# Editing a minibinder against a ferritin-like diiron protein

The binder covered a surface formed by two helices and a long loop, where exposed hydrophobic side chains lay beside acidic and basic ones. That surface belongs to the target, a ferritin-like diiron domain-containing protein from Planctomycetota, possibly represented here by just one domain.

Target sequence: MRRAITKQKLLEHLDQDLGRELQAILLYLWMRSIAFGIRGHELREILEPEIHAEIKHVEFLADKIIALGGVPSFNVPAWKRPTKLREMLEYALQIERDAVNAYTERVDEASELGETALQVKLEELITDETEHLELLQRLVKGVTPDM

The starting design was a 94-residue minibinder that met the target with helices 1 and 4.

Starting sequence: DDEILKELFALMWRFALRALERVAREDKGDDSGTVRSRLEAFASSGPDDDELYKLFKRFARILSRSSSSEESQELAAFLANAAKNLREFRRLLQ

Backbone model:
């Protein structure tokens, strides 16, 4: 059983989602900065469009928080700086899974509060994150545990 | 790298603008003309990330010293976080 969502709680959850997007940007910049070789070229090619997409997601979330009467914090949760390729990819994969799950919950919350435009946009974000998740999954399959 | 940093800078600047406008109203004992001049310079040419970082830190301190509304404290927290984020972005993009 889930308690009824309030506007204030939706704002808090959107702010957490924004922080996760910033965390992803920082992680992707980290991964891009240390990736080498042919695998590094593949990784950078995937990450560049995603960094730009995540920046757009941050912009959307911040605009929506303000429109709903809140103040976005831009607080970034603590994050790791893995140095092995497989660890980087698995960490990125987990962040993307968490994003899909969070946005799925947000869709329900937006619907409950009658925020139809937000709901539609969140579903688009789920699609974007799911596509990126699938790309990361393919990369992880090509990497041994000690790489 | 320069393009990603410019994009992140524009993002942080866009949302800091509301905080900067609030600071200009509340900066009664300080040089409010200097704050306005910096806002106008940013609007016409765009600040570099060093200058924006310093402004975010300064304005966060001004707002955090205010005994005013919860919104002022939230804006101060935002500016402090924005400054921290820009520093991290710069370090990772070097």

All structures and binding effects here are predictions, however plausible, and none was measured. Each variant edited the binder and was compared with the reference, the best design up to that point.

## 1. F15I

F15, in helix 1, lay against target E59, A62, D63, I66 and F74. Isoleucine there was predicted to boost binding, and this variant became the reference.

I15 touched only target A62 and F74. Binder R18 gained a salt bridge to target E59, and binder A19 took over from R18 against target I66. Removing a bulky ring from beside the acidic residues probably let the helix settle more comfortably.

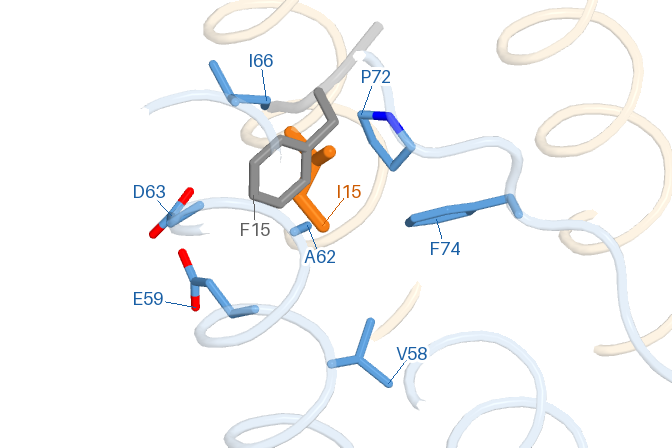
F15I, with the old side chain gray, the new one orange and target residues including E59, A62, I66 and F74 blue. Only one of the repeated predictions is pictured each time, with dashes for its possible hydrogen bonds; the text counts only contacts that most of the models share.

## 2. D1E

D1, at the binder's N-terminus, only grazed target R32 in the reference. Predicted binding was unchanged, so D1 stayed.

Glutamate made equally little contact. An extra methylene on a probably mobile terminus seemed to offer nothing.

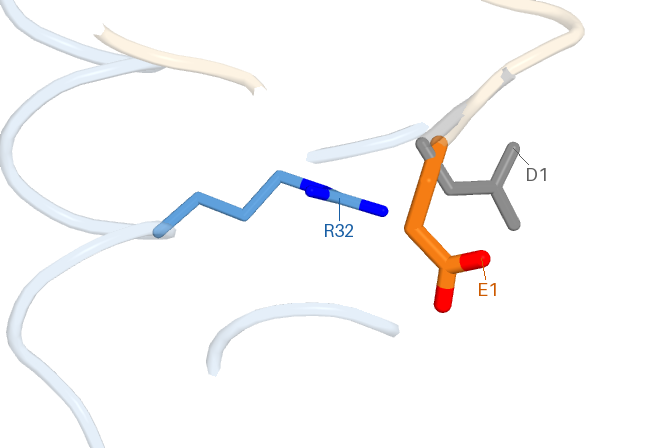
D1E with target R32.

## 3. F78Y

F78, in helix 4, rested on P72 and F74 of the target loop. The edit was expected to reduce affinity sharply and was dropped.

Tyrosine kept the same partners, but helix 1 lost contacts with target E59 and I66. The added hydroxyl may have been hard to accommodate in this greasy spot, disturbing the neighboring helix.

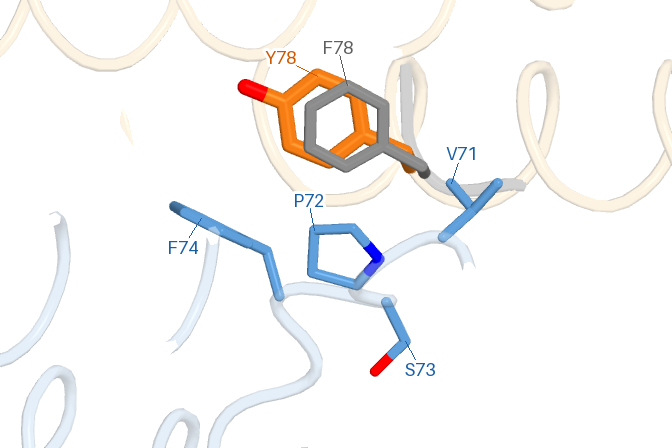
F78Y with target V71, P72, S73 and F74.

## 4. L8F

L8, in helix 1, leaned on target I55. With phenylalanine, predicted binding was greatly reduced, and the reference stood.

The ring touched target L22 instead, while binder R22 lost its hydrogen bond to the target's I66 backbone. The larger side chain likely fitted poorly enough to shift the helix.

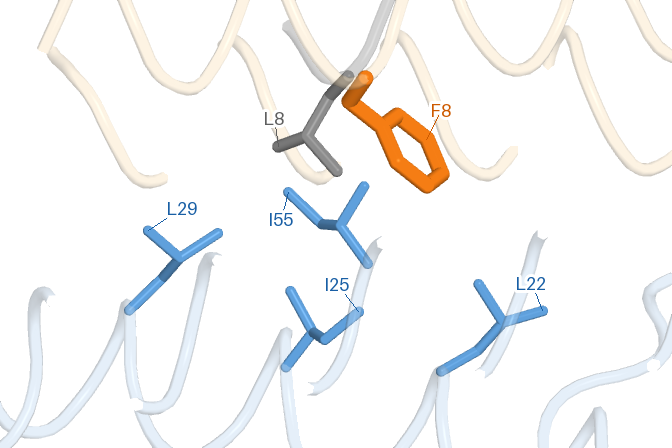
L8F with target L22, I25, L29 and I55.

## 5. L11Y

One turn along, L11 contacted target I55, V58 and E59. Tyrosine was predicted to be very harmful and was not kept.

Its placement was too uncertain to describe any contacts. One possibility is that the ring was too large to fit between the two helices.

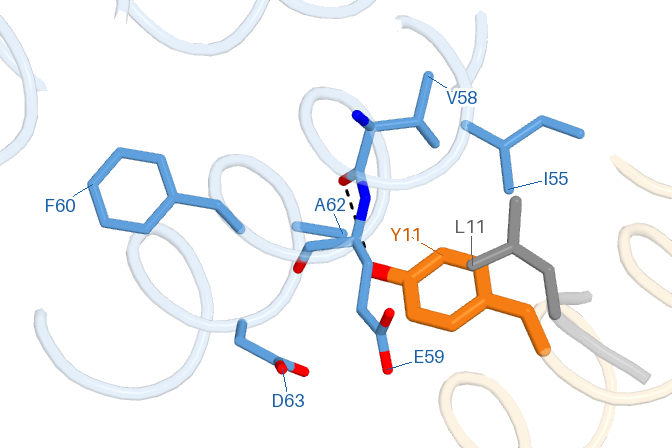
L11Y with target I55, V58, E59 and A62.

## 6. F78M

This edit replaced the binder ring resting on target P72 and F74. Methionine was expected to enhance affinity, making F15I/F78M the new reference.

M78 retained both partners and reached target V71. Binder L75 also met that valine, and binder A82 met target F74. A flexible, nonpolar chain probably followed the loop's contours better than either aromatic ring.

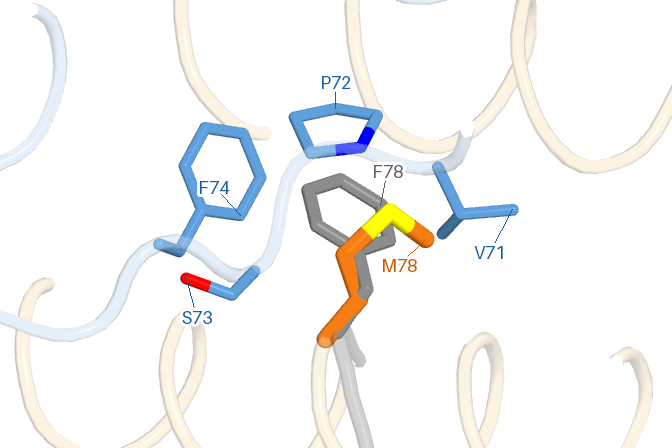
F78M with target V71, P72, S73 and F74.

## 7. R22F

Binder R22, in helix 1, lay against target I66 and G69 and hydrogen-bonded to the backbone of I66, G69 and G70. Phenylalanine was predicted to diminish binding severely, so arginine remained.

The ring still touched target I66 and G69 but could donate no hydrogen bonds. Backbone carbonyls exposed where a helix ends suit arginine well, and nonpolar contact apparently could not substitute.

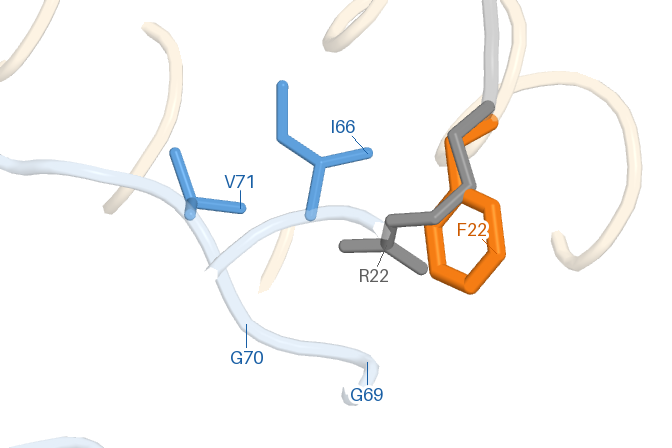
R22F with target I66, G69, G70 and V71.

## 8. R18K

R18, in helix 1, formed salt bridges with target E59 and D63 and also lay against D63. The edit was predicted to be harmless, with no gain to carry forward.

Lysine lost the close packing but preserved the salt bridges, suggesting that positive charge mattered more than its exact shape.

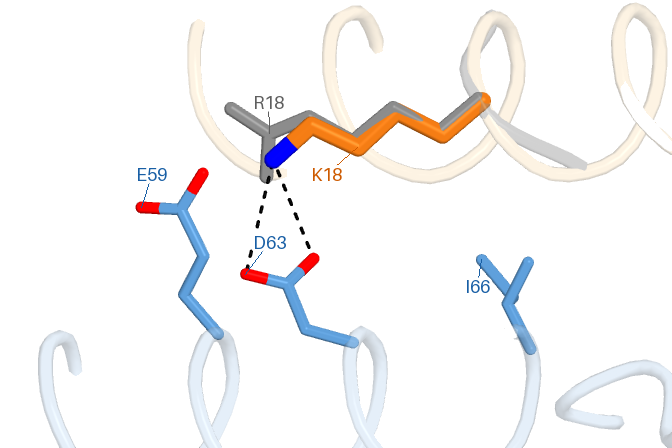
R18K with target E59, D63 and I66.

## 9. K6R

K6, in helix 1, had no lasting contact with the target. Arginine left predicted binding unchanged, and the reference kept lysine.

R6 found no partner either, as one might expect of a conservative swap away from the interface.

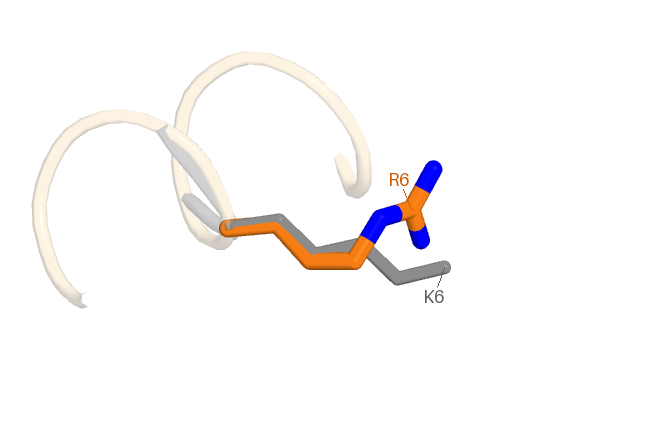
K6R, with no target residue near enough to show.

## 10. I4A

I4, near the start of helix 1, rested against target E48. Shortening it was expected to reduce affinity, and the edit was discarded.

Alanine merely brushed nearby target residues, including I51 and I55, and binder L11 lost contact with I55. A new salt bridge between binder D2 and target R32 apparently did not make up for the missing bulk.

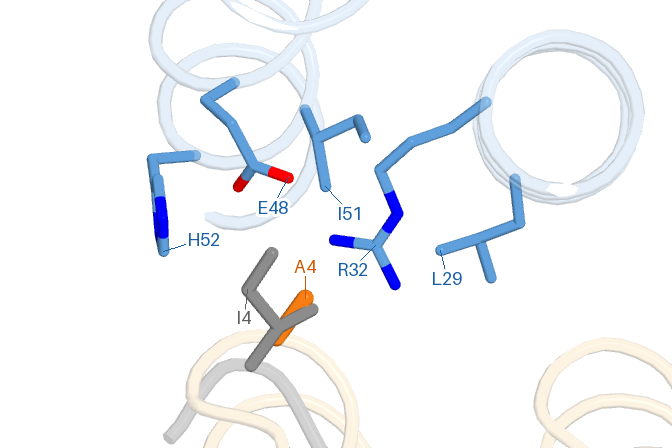
I4A with target L29, R32, E48, I51 and H52.

## 11. N85F

N85, in helix 4, hydrogen-bonded to the backbone of target F74. Predicted binding was reduced with phenylalanine, so the reference held.

The ring gave up that bond and reached target L22, I25 and L26, while binder F89 moved from L26 to I25. The new hydrophobic contacts looked attractive, but the ring may have crowded its neighbor.

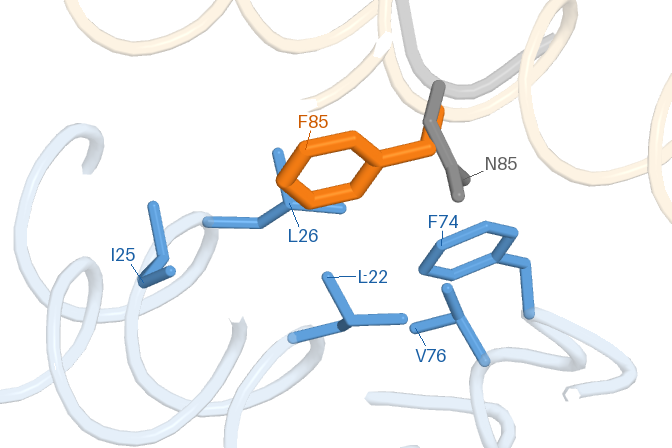
N85F with target L22, I25, L26 and F74.

## 12. R22S

This variant shortened the binder arginine that bonded to the backbone of target I66, G69 and G70. Serine was predicted to be harmful and was not adopted.

It scarcely reached target I66. Although serine can donate a hydrogen bond, it was probably too short here. Together with R22F, this suggested that the position needed both reach and donors.

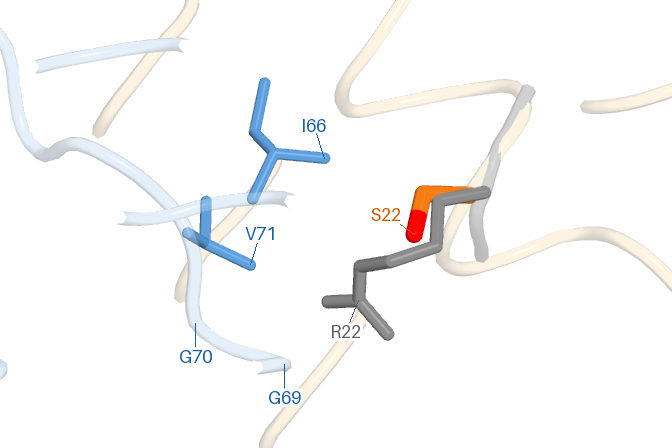
R22S with target I66, G69, G70 and V71.

## 13. L11V

The leucine contacting target I55, V58 and E59 became valine. No real change in affinity was expected, and L11 was retained.

V11 lost target V58 but kept the other partners, while binder I15 gained contact with target E59. The site seemed to tolerate a slightly smaller side chain much better than a large ring.

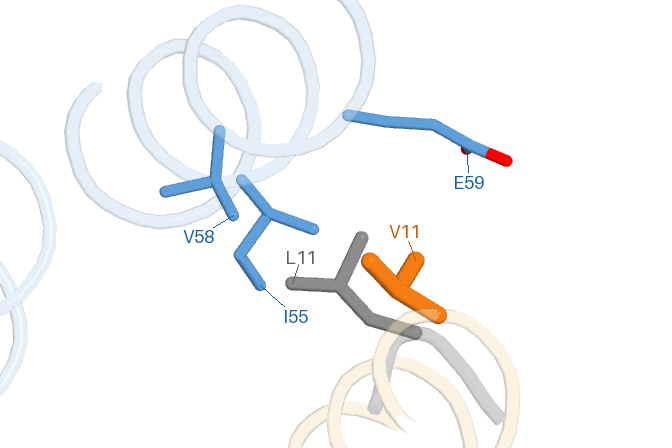
L11V with target I55, V58 and E59.

## 14. R91H

R91, in helix 4, had sat near the like-charged target R81 in the starting design but made no persistent contact in the reference. Histidine was predicted to be neither helpful nor harmful, so it was passed over.

H91 did not engage the target either. There was probably little repulsion to relieve.

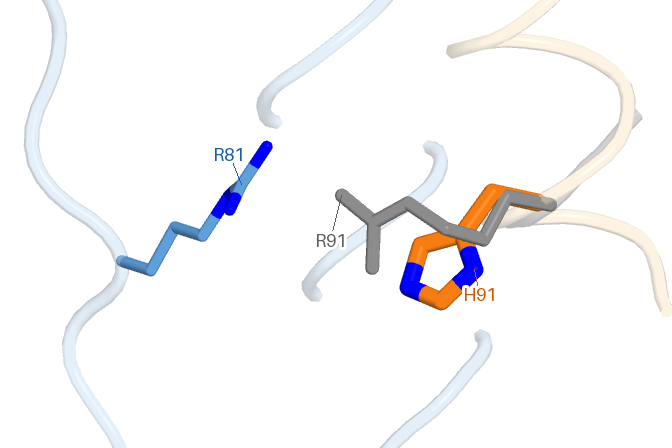
R91H with target R81.

## 15. L75Y

L75, in helix 4, touched target V71. Tyrosine was predicted to diminish binding greatly, and leucine stayed.

Y75 still met that valine, but helix 1 contacts rearranged: binder L11, R18 and A19 lost their interactions with target I55, E59 and I66, respectively, while others formed. The bulky ring may have nudged the binder out of position.

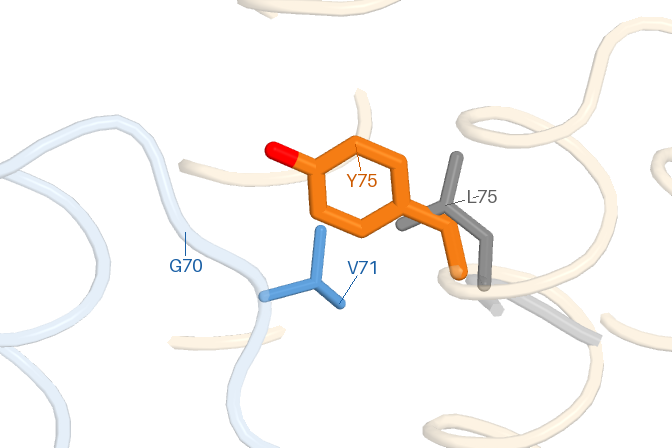
L75Y with target G70 and V71.

## 16. N85I

Isoleucine replaced the binder asparagine bonded to the target's F74 backbone. Predicted binding was essentially unchanged, as was the reference.

I85 lay against target F74 and V76, and binder F89 gained target I25. Modest hydrophobic packing apparently offset the lost hydrogen bond, which points to size as the likelier problem with N85F.

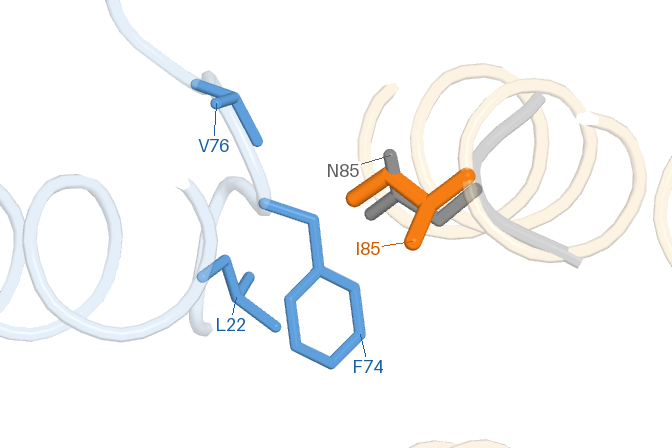
N85I with target L22, F74 and V76.

## The resulting design

The best design overall was F15I/F78M. Its predicted binding was greatly improved over the start, and its interface was modelled with confidence.

Final sequence: DDEILKELFALMWRIALRALERVAREDKGDDSGTVRSRLEAFASSGPDDDELYKLFKRFARILSRSSSSEESQELAAMLANAAKNLREFRRLLQ

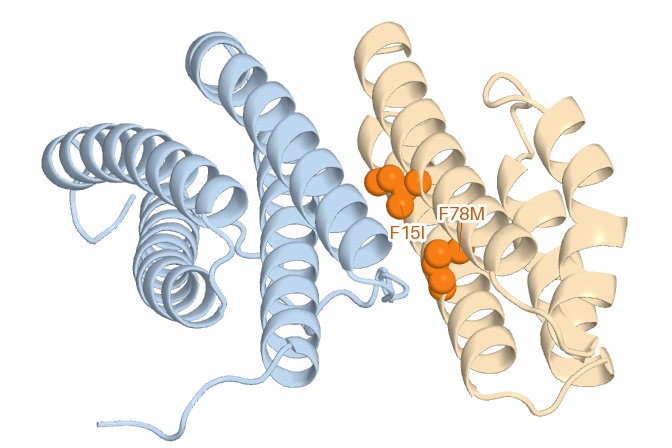
The final complex, with the target pale blue, the binder pale orange and the F15I/F78M side chains as orange spheres.

## What this target wants

The predictions favored nonaromatic hydrophobic side chains around target F74: isoleucine at binder position 15 and methionine at 78. Along the target helix bearing I55, they favored isoleucine over alanine at binder position 4, leucine at 8, and leucine or valine at 11. Binder L75 suited target V71. Binder F89, L92 and L93 covered the target's L26, L29 and W30 patch, but were never varied.

Among polar contacts, the predictions favored arginine at binder position 22 for the backbone around target G69, and arginine or lysine at 18 for target E59 and D63. Binder position 85 accepted asparagine or isoleucine, while the swaps at 1, 6 and 91 made little difference.

The main thing to avoid was added aromatic bulk. Every phenylalanine or tyrosine introduced, at binder positions 8, 11, 22, 75, 78 and 85, was predicted to diminish binding, even when it made new contacts.